# Tuning a minibinder against a PadR family regulator

The target, an Actinoplanes PadR family transcriptional regulator, or possibly one domain of it: MLCVDTTQLLKGVLDLAVLAALRDEDGYGYDILRRLRAAGLQDVGDASVYGTLRRLFTGGFLNTYVVPSDEGPHRKYYALNAAGRAELDRNGKTWREFASTMNDLLGDRGIV

The starting minibinder, 89 residues long: SSEAEEILKKLEEIYPDEGFSFEKILKENGVSEDELYNFVNDILKSAKPNPDDVYKSYGKYSKEQIEKYFGSPEYFLDFLDIAYSYLAQ

Co-folded model of the target and the binder:
Amino acid sequence: MLCVDTTQLLKGVLDLAVLAALRDEDGYGYDILRRLRAAGLQDVGDASVYGTLRRLFTGGFLNTYVVPSDEGPHRKYYALNAAGRAELDRNGKTWREFASTMNDLLGDRGIV
Amino acid sequence: SSEAEEILKKLEEIYPDEGFSFEKILKENGVSEDELYNFVNDILKSAKPNPDDVYKSYGKYSKEQIEKYFGSPEYFLDFLDIAYSYLAQ
């Protein structure tokens, strides 16, 4: 039976998923976690999402800002910058090619 | 308490390659582990009726107080997010 490094697969998938979740709307960490779970990644953990956000931010793909309010919550928001949008496009294309290859290899058996 | 420990453990887990460590921060700033837990527990307790209130902590403390326990305002903001997620579940 083939054994695939689940940690590396999760890192690659989660990075792309977080970039995609920020494509159309900025968000704070819990909001992004909710978007991912609503999209079907229901088992994704909060620490994994926050770690991914930190990695993408330190890699130069995200901007952050705090919404100040005397009467409202001060939350740290994440936004996709130009480099992040380019990375989303590049990784999205790579994923689509990888997924197509895997689907061809699996054939019409519907095993997955 | 176990809530404070769980949240702080999660915070350390999001920075594994950056050398972030409460042990280092506490040692550098002469702060006991009990002081850190009391600070965190006070924030959690005040926010339990309404988890959104955890974010009001950002404006409640001086930069010096935040740096004393968390090393930087950025780490403190990440703590607030994780605490919110924990309380809002």

The target site includes a helical surface carrying Tyr30, Asp46, Tyr50 and Arg54, and a loop and strand carrying His74, Arg75 and Lys76. The binder meets it mainly through its first, fourth and sixth helices. All structures and outcomes here come from computation, not from measurement.

## Variant 1

The binder receives tyrosine in place of Lys10, alanine in place of Ile82 and aspartate in place of Gln89. Lys10 forms a salt bridge with target Asp46, which Gln89 grazes, and Ile82 rests on target Tyr50.

If these mutations are made, the binder is predicted to bind far worse. No reliable complex emerges. Losing both a charge pair and hydrophobic packing may be responsible.

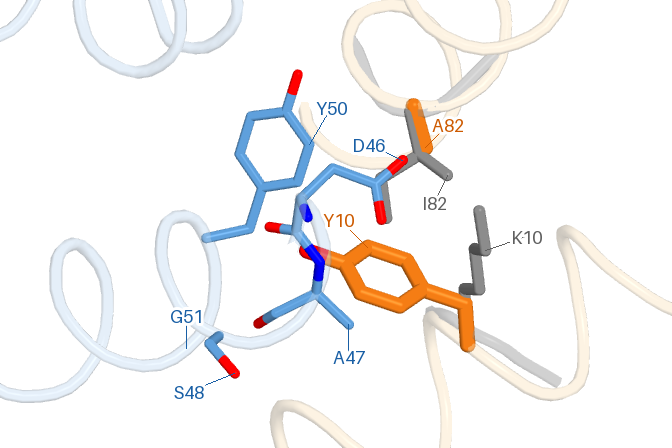
Tyrosine in place of Lys10 and alanine in place of Ile82, overlaid on the earlier pose, with old side chains gray, new ones orange and target residues, including Asp46 and Tyr50, blue. In every panel, a dashed line is a polar contact in that particular model; the discussion ignores those that don't recur across predictions.

## Variant 2

This variant has asparagine in place of Lys10, isoleucine in place of Leu77 and phenylalanine in place of Ala88. The original residues touch target Asp46, Lys76 and Tyr30, respectively.

Once these are introduced, the design becomes a much weaker predicted binder, with no dependable placement. Asparagine cannot keep the salt bridge, and phenylalanine may crowd target Tyr30.

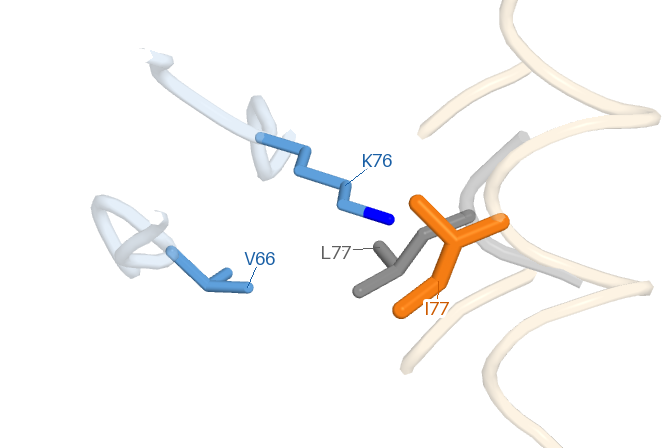
Isoleucine in place of Leu77, beside target Val66 and Lys76.

## Variant 3

Aspartate in place of Glu18 shortens the salt-bridge partner of target Arg54, while glutamate in place of Ala88 changes a residue lying against target Tyr30.

The predicted effect on binding is unfavorable. The binder's position is uncertain, and either the shorter reach or the added charge could be the cause.

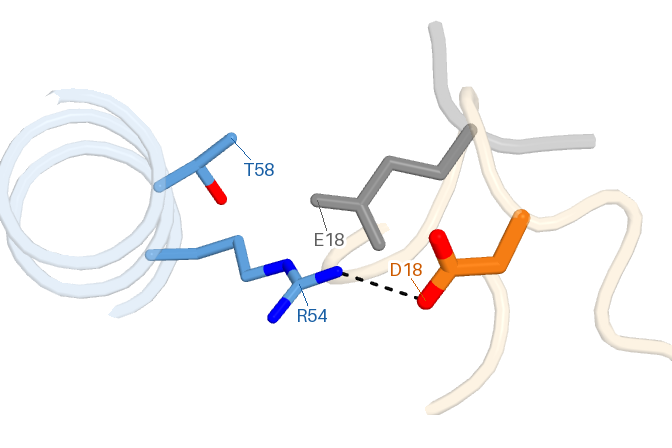
Aspartate in place of Glu18, near target Arg54 and Thr58.

## Variant 4

The only mutation is phenylalanine in place of Glu18, which pairs with target Arg54.

If it is made, the binder is expected to bind worse. No convincing complex forms, suggesting that an aromatic ring cannot stand in for the negative charge. The starting sequence remains the best design so far.

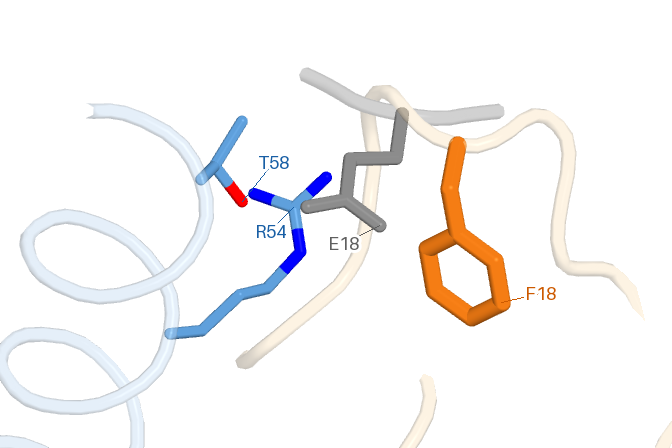
Phenylalanine in place of Glu18, near target Arg54 and Thr58.

## Variant 5

The binder takes tryptophan in place of Ile14, serine in place of Glu74 and methionine in place of Asp81. Ile14 lies against target Ala47, Tyr50 and Gly51, Glu74 pairs with target Lys76, and Asp81 touches target Tyr50 and makes a backbone hydrogen bond to it.

With these introduced, predicted binding becomes far weaker and the arrangement unclear. Tryptophan may be too bulky, and removing two acids may reduce attraction to the site's basic residues.

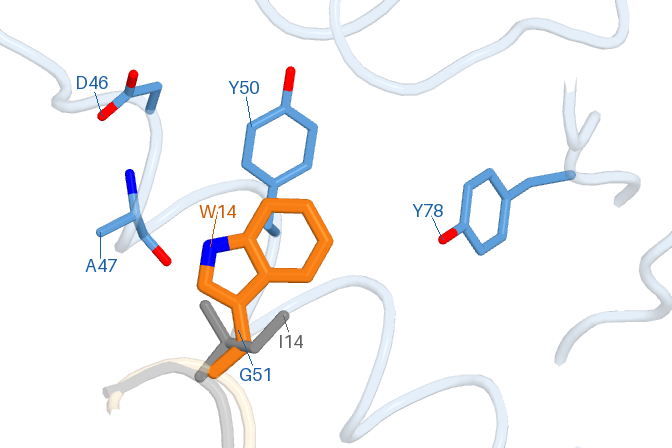
Tryptophan in place of Ile14, overlaid on the earlier pose beside target Ala47, Tyr50 and Gly51.

## Variant 6

Next come tyrosine in place of Lys56, methionine in place of Ile82 and isoleucine in place of Ser85. Lys56 brushes target Glu71, Ile82 contacts target Tyr50, and Ser85 touches target Tyr30 while hydrogen bonding to target Asp46.

If all three are made, the binder is predicted to bind much worse. Its contacts cannot be read reliably, though losing the hydroxyl of Ser85 is one plausible cost.

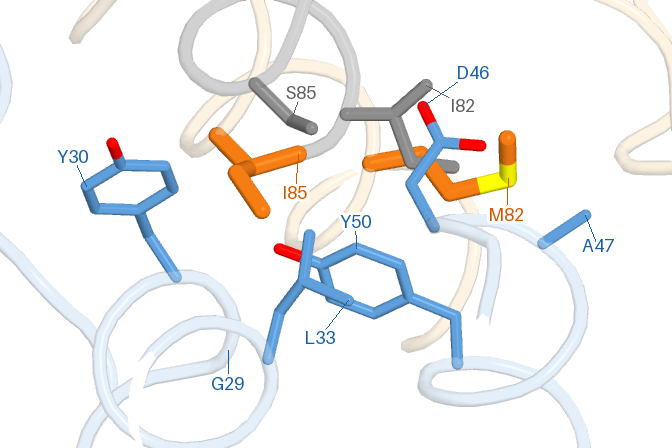
Isoleucine in place of Ser85 and methionine in place of Ile82, with target Tyr30, Asp46 and Tyr50.

## Variant 7

The fourth helix receives tryptophan in place of Tyr55, which leans on target Pro73 and Arg75.

Once it is introduced, the design becomes a tighter predicted binder and the best design so far. Trp55 contacts target Tyr28 and Arg75. Binder Asp81 gains contact with target Gly29 and a hydrogen bond to the backbone of target Tyr30, although binder Asp52 loses its salt bridge to target Arg75. The broader ring probably covers this loop surface better.

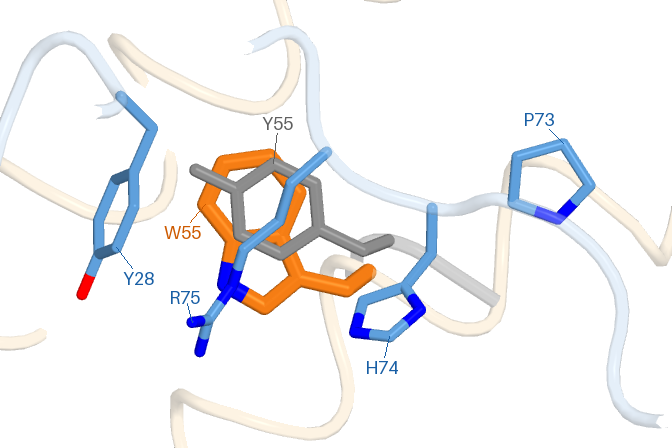
Tryptophan in place of Tyr55, with target Tyr28, Pro73 and Arg75.

## Variant 8

Keeping Trp55, the sixth helix takes histidine in place of Tyr84 and threonine in place of Ser85. Both old residues touch target Tyr30, and Ser85 hydrogen bonds to target Asp46.

The computed effect on binding is strongly favorable, and both mutations are carried forward. His84 touches target Tyr28 and Tyr30. Thr85 nestles against target Tyr30 and Tyr50, hydrogen bonding to the former's backbone and to the latter. Binder Asp81 gains a hydrogen bond to target Tyr78, and binder Asp52 regains its salt bridge, while binder Glu74 loses its own with target Lys76.

Threonine adds a methyl group while keeping a hydroxyl, which may suit these tyrosines, but neither mutation is tested alone.

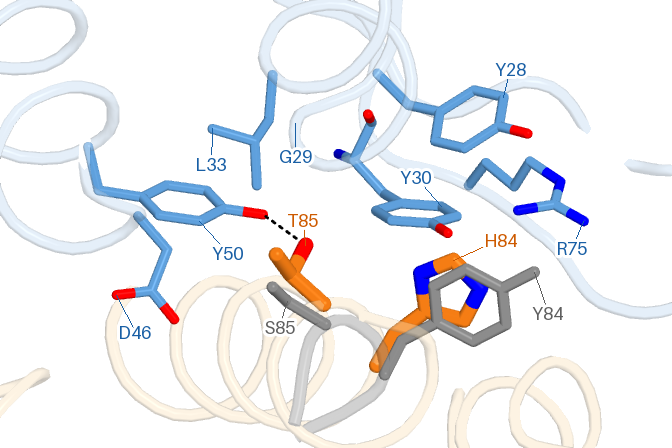
Histidine in place of Tyr84 and threonine in place of Ser85, with target Tyr28, Tyr30 and Tyr50.

## Variant 9

This variant has valine in place of Ile14, which touches target Tyr50 and Gly51, and alanine in place of Trp55, which now spans target Pro73 through Lys76.

If both are made, the binder is expected to bind worse. Val14 contacts target Tyr50 and Arg54, Ala55 reaches only target Pro73 and Arg75, and binder Asp52 loses its salt bridge. Reduced coverage of the loop is a likely explanation.

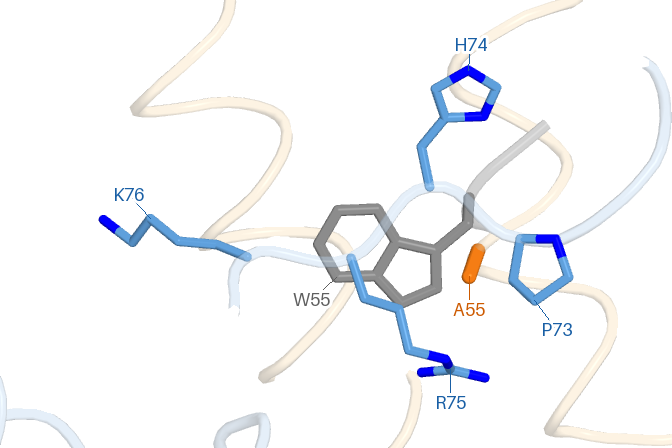
Alanine in place of Trp55, beside target Pro73 through Lys76.

## Variant 10

The single mutation is glutamate in place of Ile82, which rests on target Tyr50.

Once it is introduced, predicted binding becomes far weaker, with no trustworthy complex. The target's ring probably needs a nonpolar neighbor here, where burying a charge would be costly.

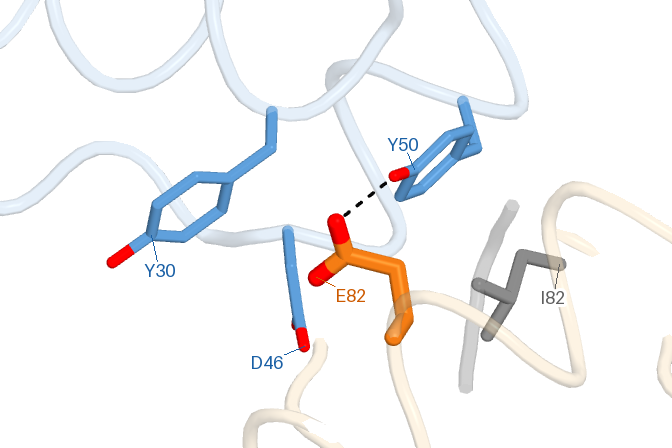
Glutamate in place of Ile82, near target Tyr30, Asp46 and Tyr50.

## Variant 11

The first helix takes valine in place of Ile14, serine in place of Pro16 and aspartate in place of Glu18. Ile14 touches target Tyr50 and Gly51, Pro16 has no consistent partner, and Glu18 pairs with target Arg54.

The predicted effect on binding is favorable, making this the best design so far. Val14 meets target Tyr50 and Arg54, Ser16 stays off the interface, and Asp18 keeps the salt bridge, while binder Glu74 loses one to target Arg54. These contacts do not clearly explain the gain, though removing proline may ease the helix.

Asp18 and Val14 also appear in variants 3 and 9, hinting that their companion mutations caused those losses.

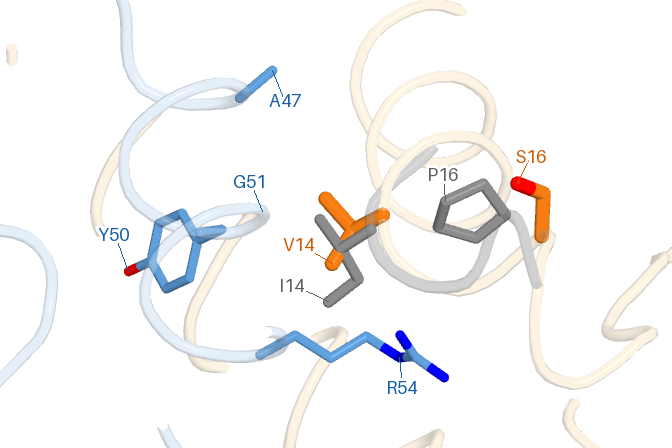
Valine in place of Ile14 and serine in place of Pro16, with target Tyr50, Gly51 and Arg54.

## Variant 12

The binder receives isoleucine in place of Val14 and aspartate in place of Thr85. Val14 touches target Tyr50 and Arg54, while Thr85 packs and hydrogen bonds with target Tyr30 and Tyr50.

If these are made, the binder is predicted to bind far worse, and its placement is unresolved. Since earlier designs tolerate Ile14, the new charge at position 85 is the likelier cause.

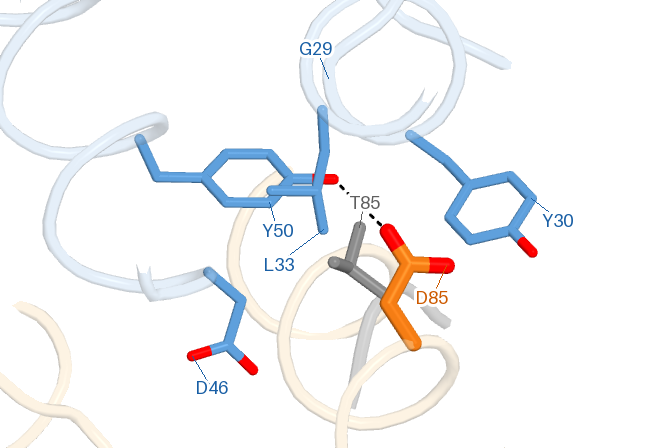
Aspartate in place of Thr85, with target Tyr30, Asp46 and Tyr50.

## Variant 13

Here the binder has isoleucine in place of Ala88, which touches target Tyr30 and makes a backbone hydrogen bond to it.

With this introduced, the design becomes a weaker predicted binder. Ile88 still touches target Tyr30, but the hydrogen bond disappears and binder His84 loses contact with that tyrosine. The branched side chain may prevent a close approach.

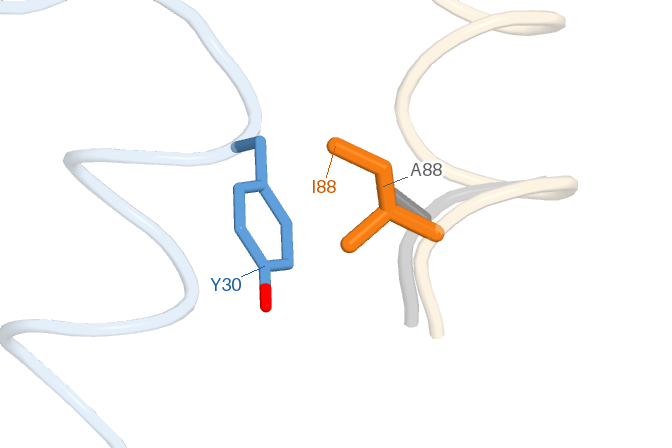
Isoleucine in place of Ala88, beside target Tyr30.

## Variant 14

This variant has glutamine in place of Tyr58, isoleucine in place of Leu77 and glutamate in place of Asp81. Tyr58, in a loop, touches target Val66 and His74, Leu77 touches target Val66 and Lys76, and Asp81 hydrogen bonds to target Tyr50 and Tyr78.

The computed effect on binding is strongly unfavorable. Glu81 still bonds to both tyrosines, but Gln58 retains only target His74 and Ile77 merely grazes target Lys76. Lost packing around target Val66 may account for the decline.

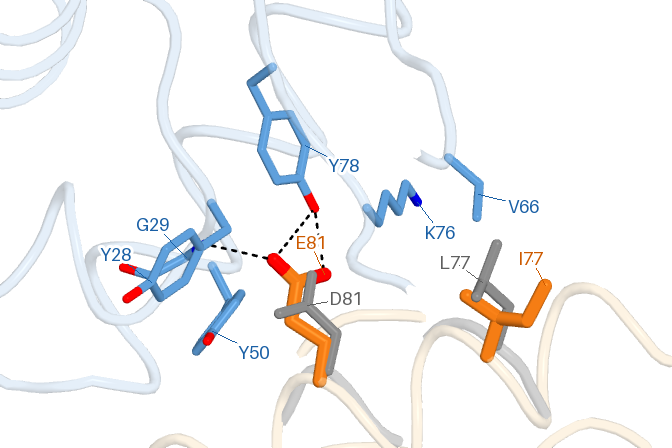
Glutamate in place of Asp81 and isoleucine in place of Leu77, with target Tyr50, Val66, Lys76 and Tyr78.

## Variant 15

The mutations are lysine in place of Val14, tyrosine in place of Trp55 and aspartate in place of Gln89. Val14 touches target Tyr50 and Arg54, and Trp55 covers target His74 through Lys76. Gln89 now touches target Leu33 and hydrogen bonds to target Arg37 and Asp46.

If they are made, the binder is expected to bind much worse, with no clear docking arrangement. Repulsion may contribute, since Lys14 would lie near target Arg54 and Asp89 near target Asp46.

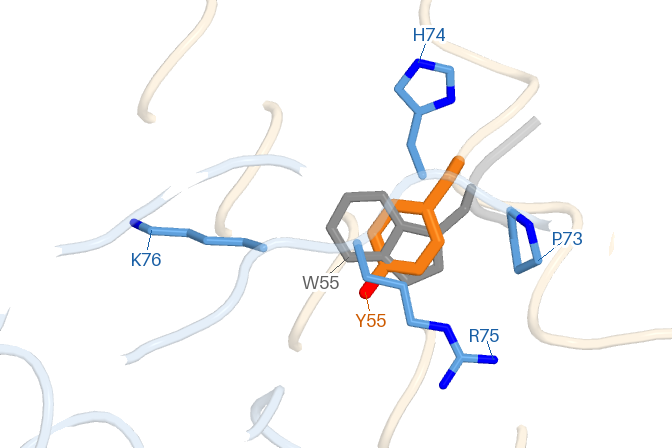
Tyrosine in place of Trp55, overlaid on the earlier pose beside target Pro73 through Lys76.

## Variant 16

The binder takes phenylalanine in place of Lys10, the salt-bridge partner of target Asp46, and isoleucine in place of Ala88, which sits against target Tyr30.

Once both are introduced, predicted binding becomes far weaker. Phe10 touches target Asp46 and Ala47 without pairing charges. Ile88 keeps its packing, but binder positions 81, 85 and 88 lose hydrogen bonds. The drop exceeds that for Ile88 alone, suggesting that Lys10 matters.

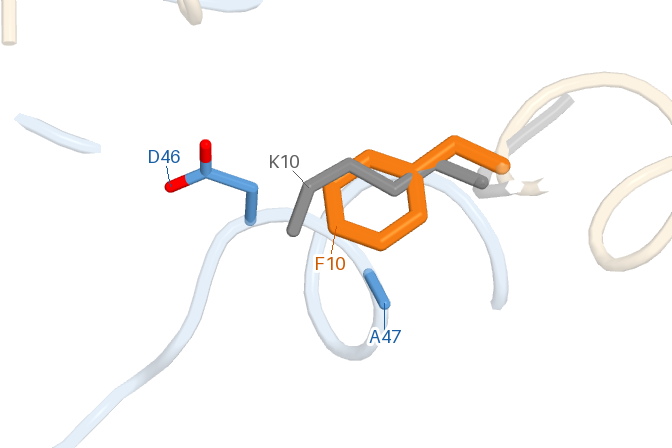
Phenylalanine in place of Lys10, beside target Asp46 and Ala47.

## What the target wants

The best design overall is variant 11: SSEAEEILKKLEEVYSDDGFSFEKILKENGVSEDELYNFVNDILKSAKPNPDDVWKSYGKYSKEQIEKYFGSPEYFLDFLDIAHTYLAQ

It carries the new residues Val14, Ser16, Asp18, Trp55, His84 and Thr85, has a confidently modelled interface, and is predicted to bind far better than the start.

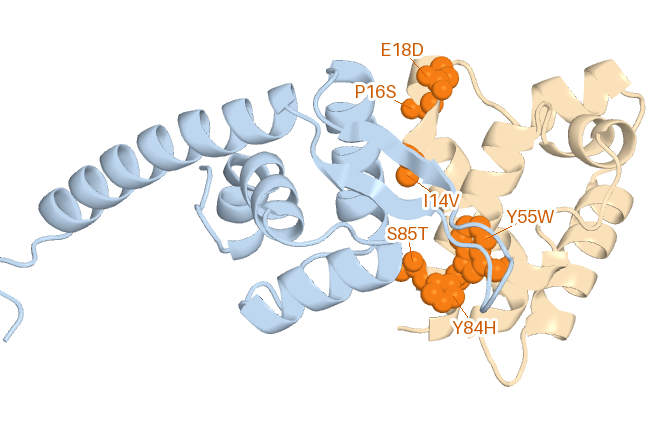
The whole final complex, with the target pale blue, the binder pale orange and side chains that differ from the start as orange spheres.

The predictions favor a sixth helix fitted closely against target Tyr30 and Tyr50, with hydrogen-bonding Asp81, nonpolar Ile82, His84 together with Thr85, and small Ala88. They also favor a broad tryptophan ring at binder position 55 and, less certainly, binder Tyr58 and Leu77 against target Val66 and a compact hydrophobic residue at binder position 14.

Around this core, they favor complementary charges: binder Lys10 for target Asp46, and acids at binder positions 18, 52 and 78 for target Arg54, Arg75 and Lys76, respectively. Single mutations argue against phenylalanine at binder position 18, an acid at 82 and branched bulk at 88. Combined mutations suggest also avoiding acids at 85 and 89, and lysine or tryptophan at 14.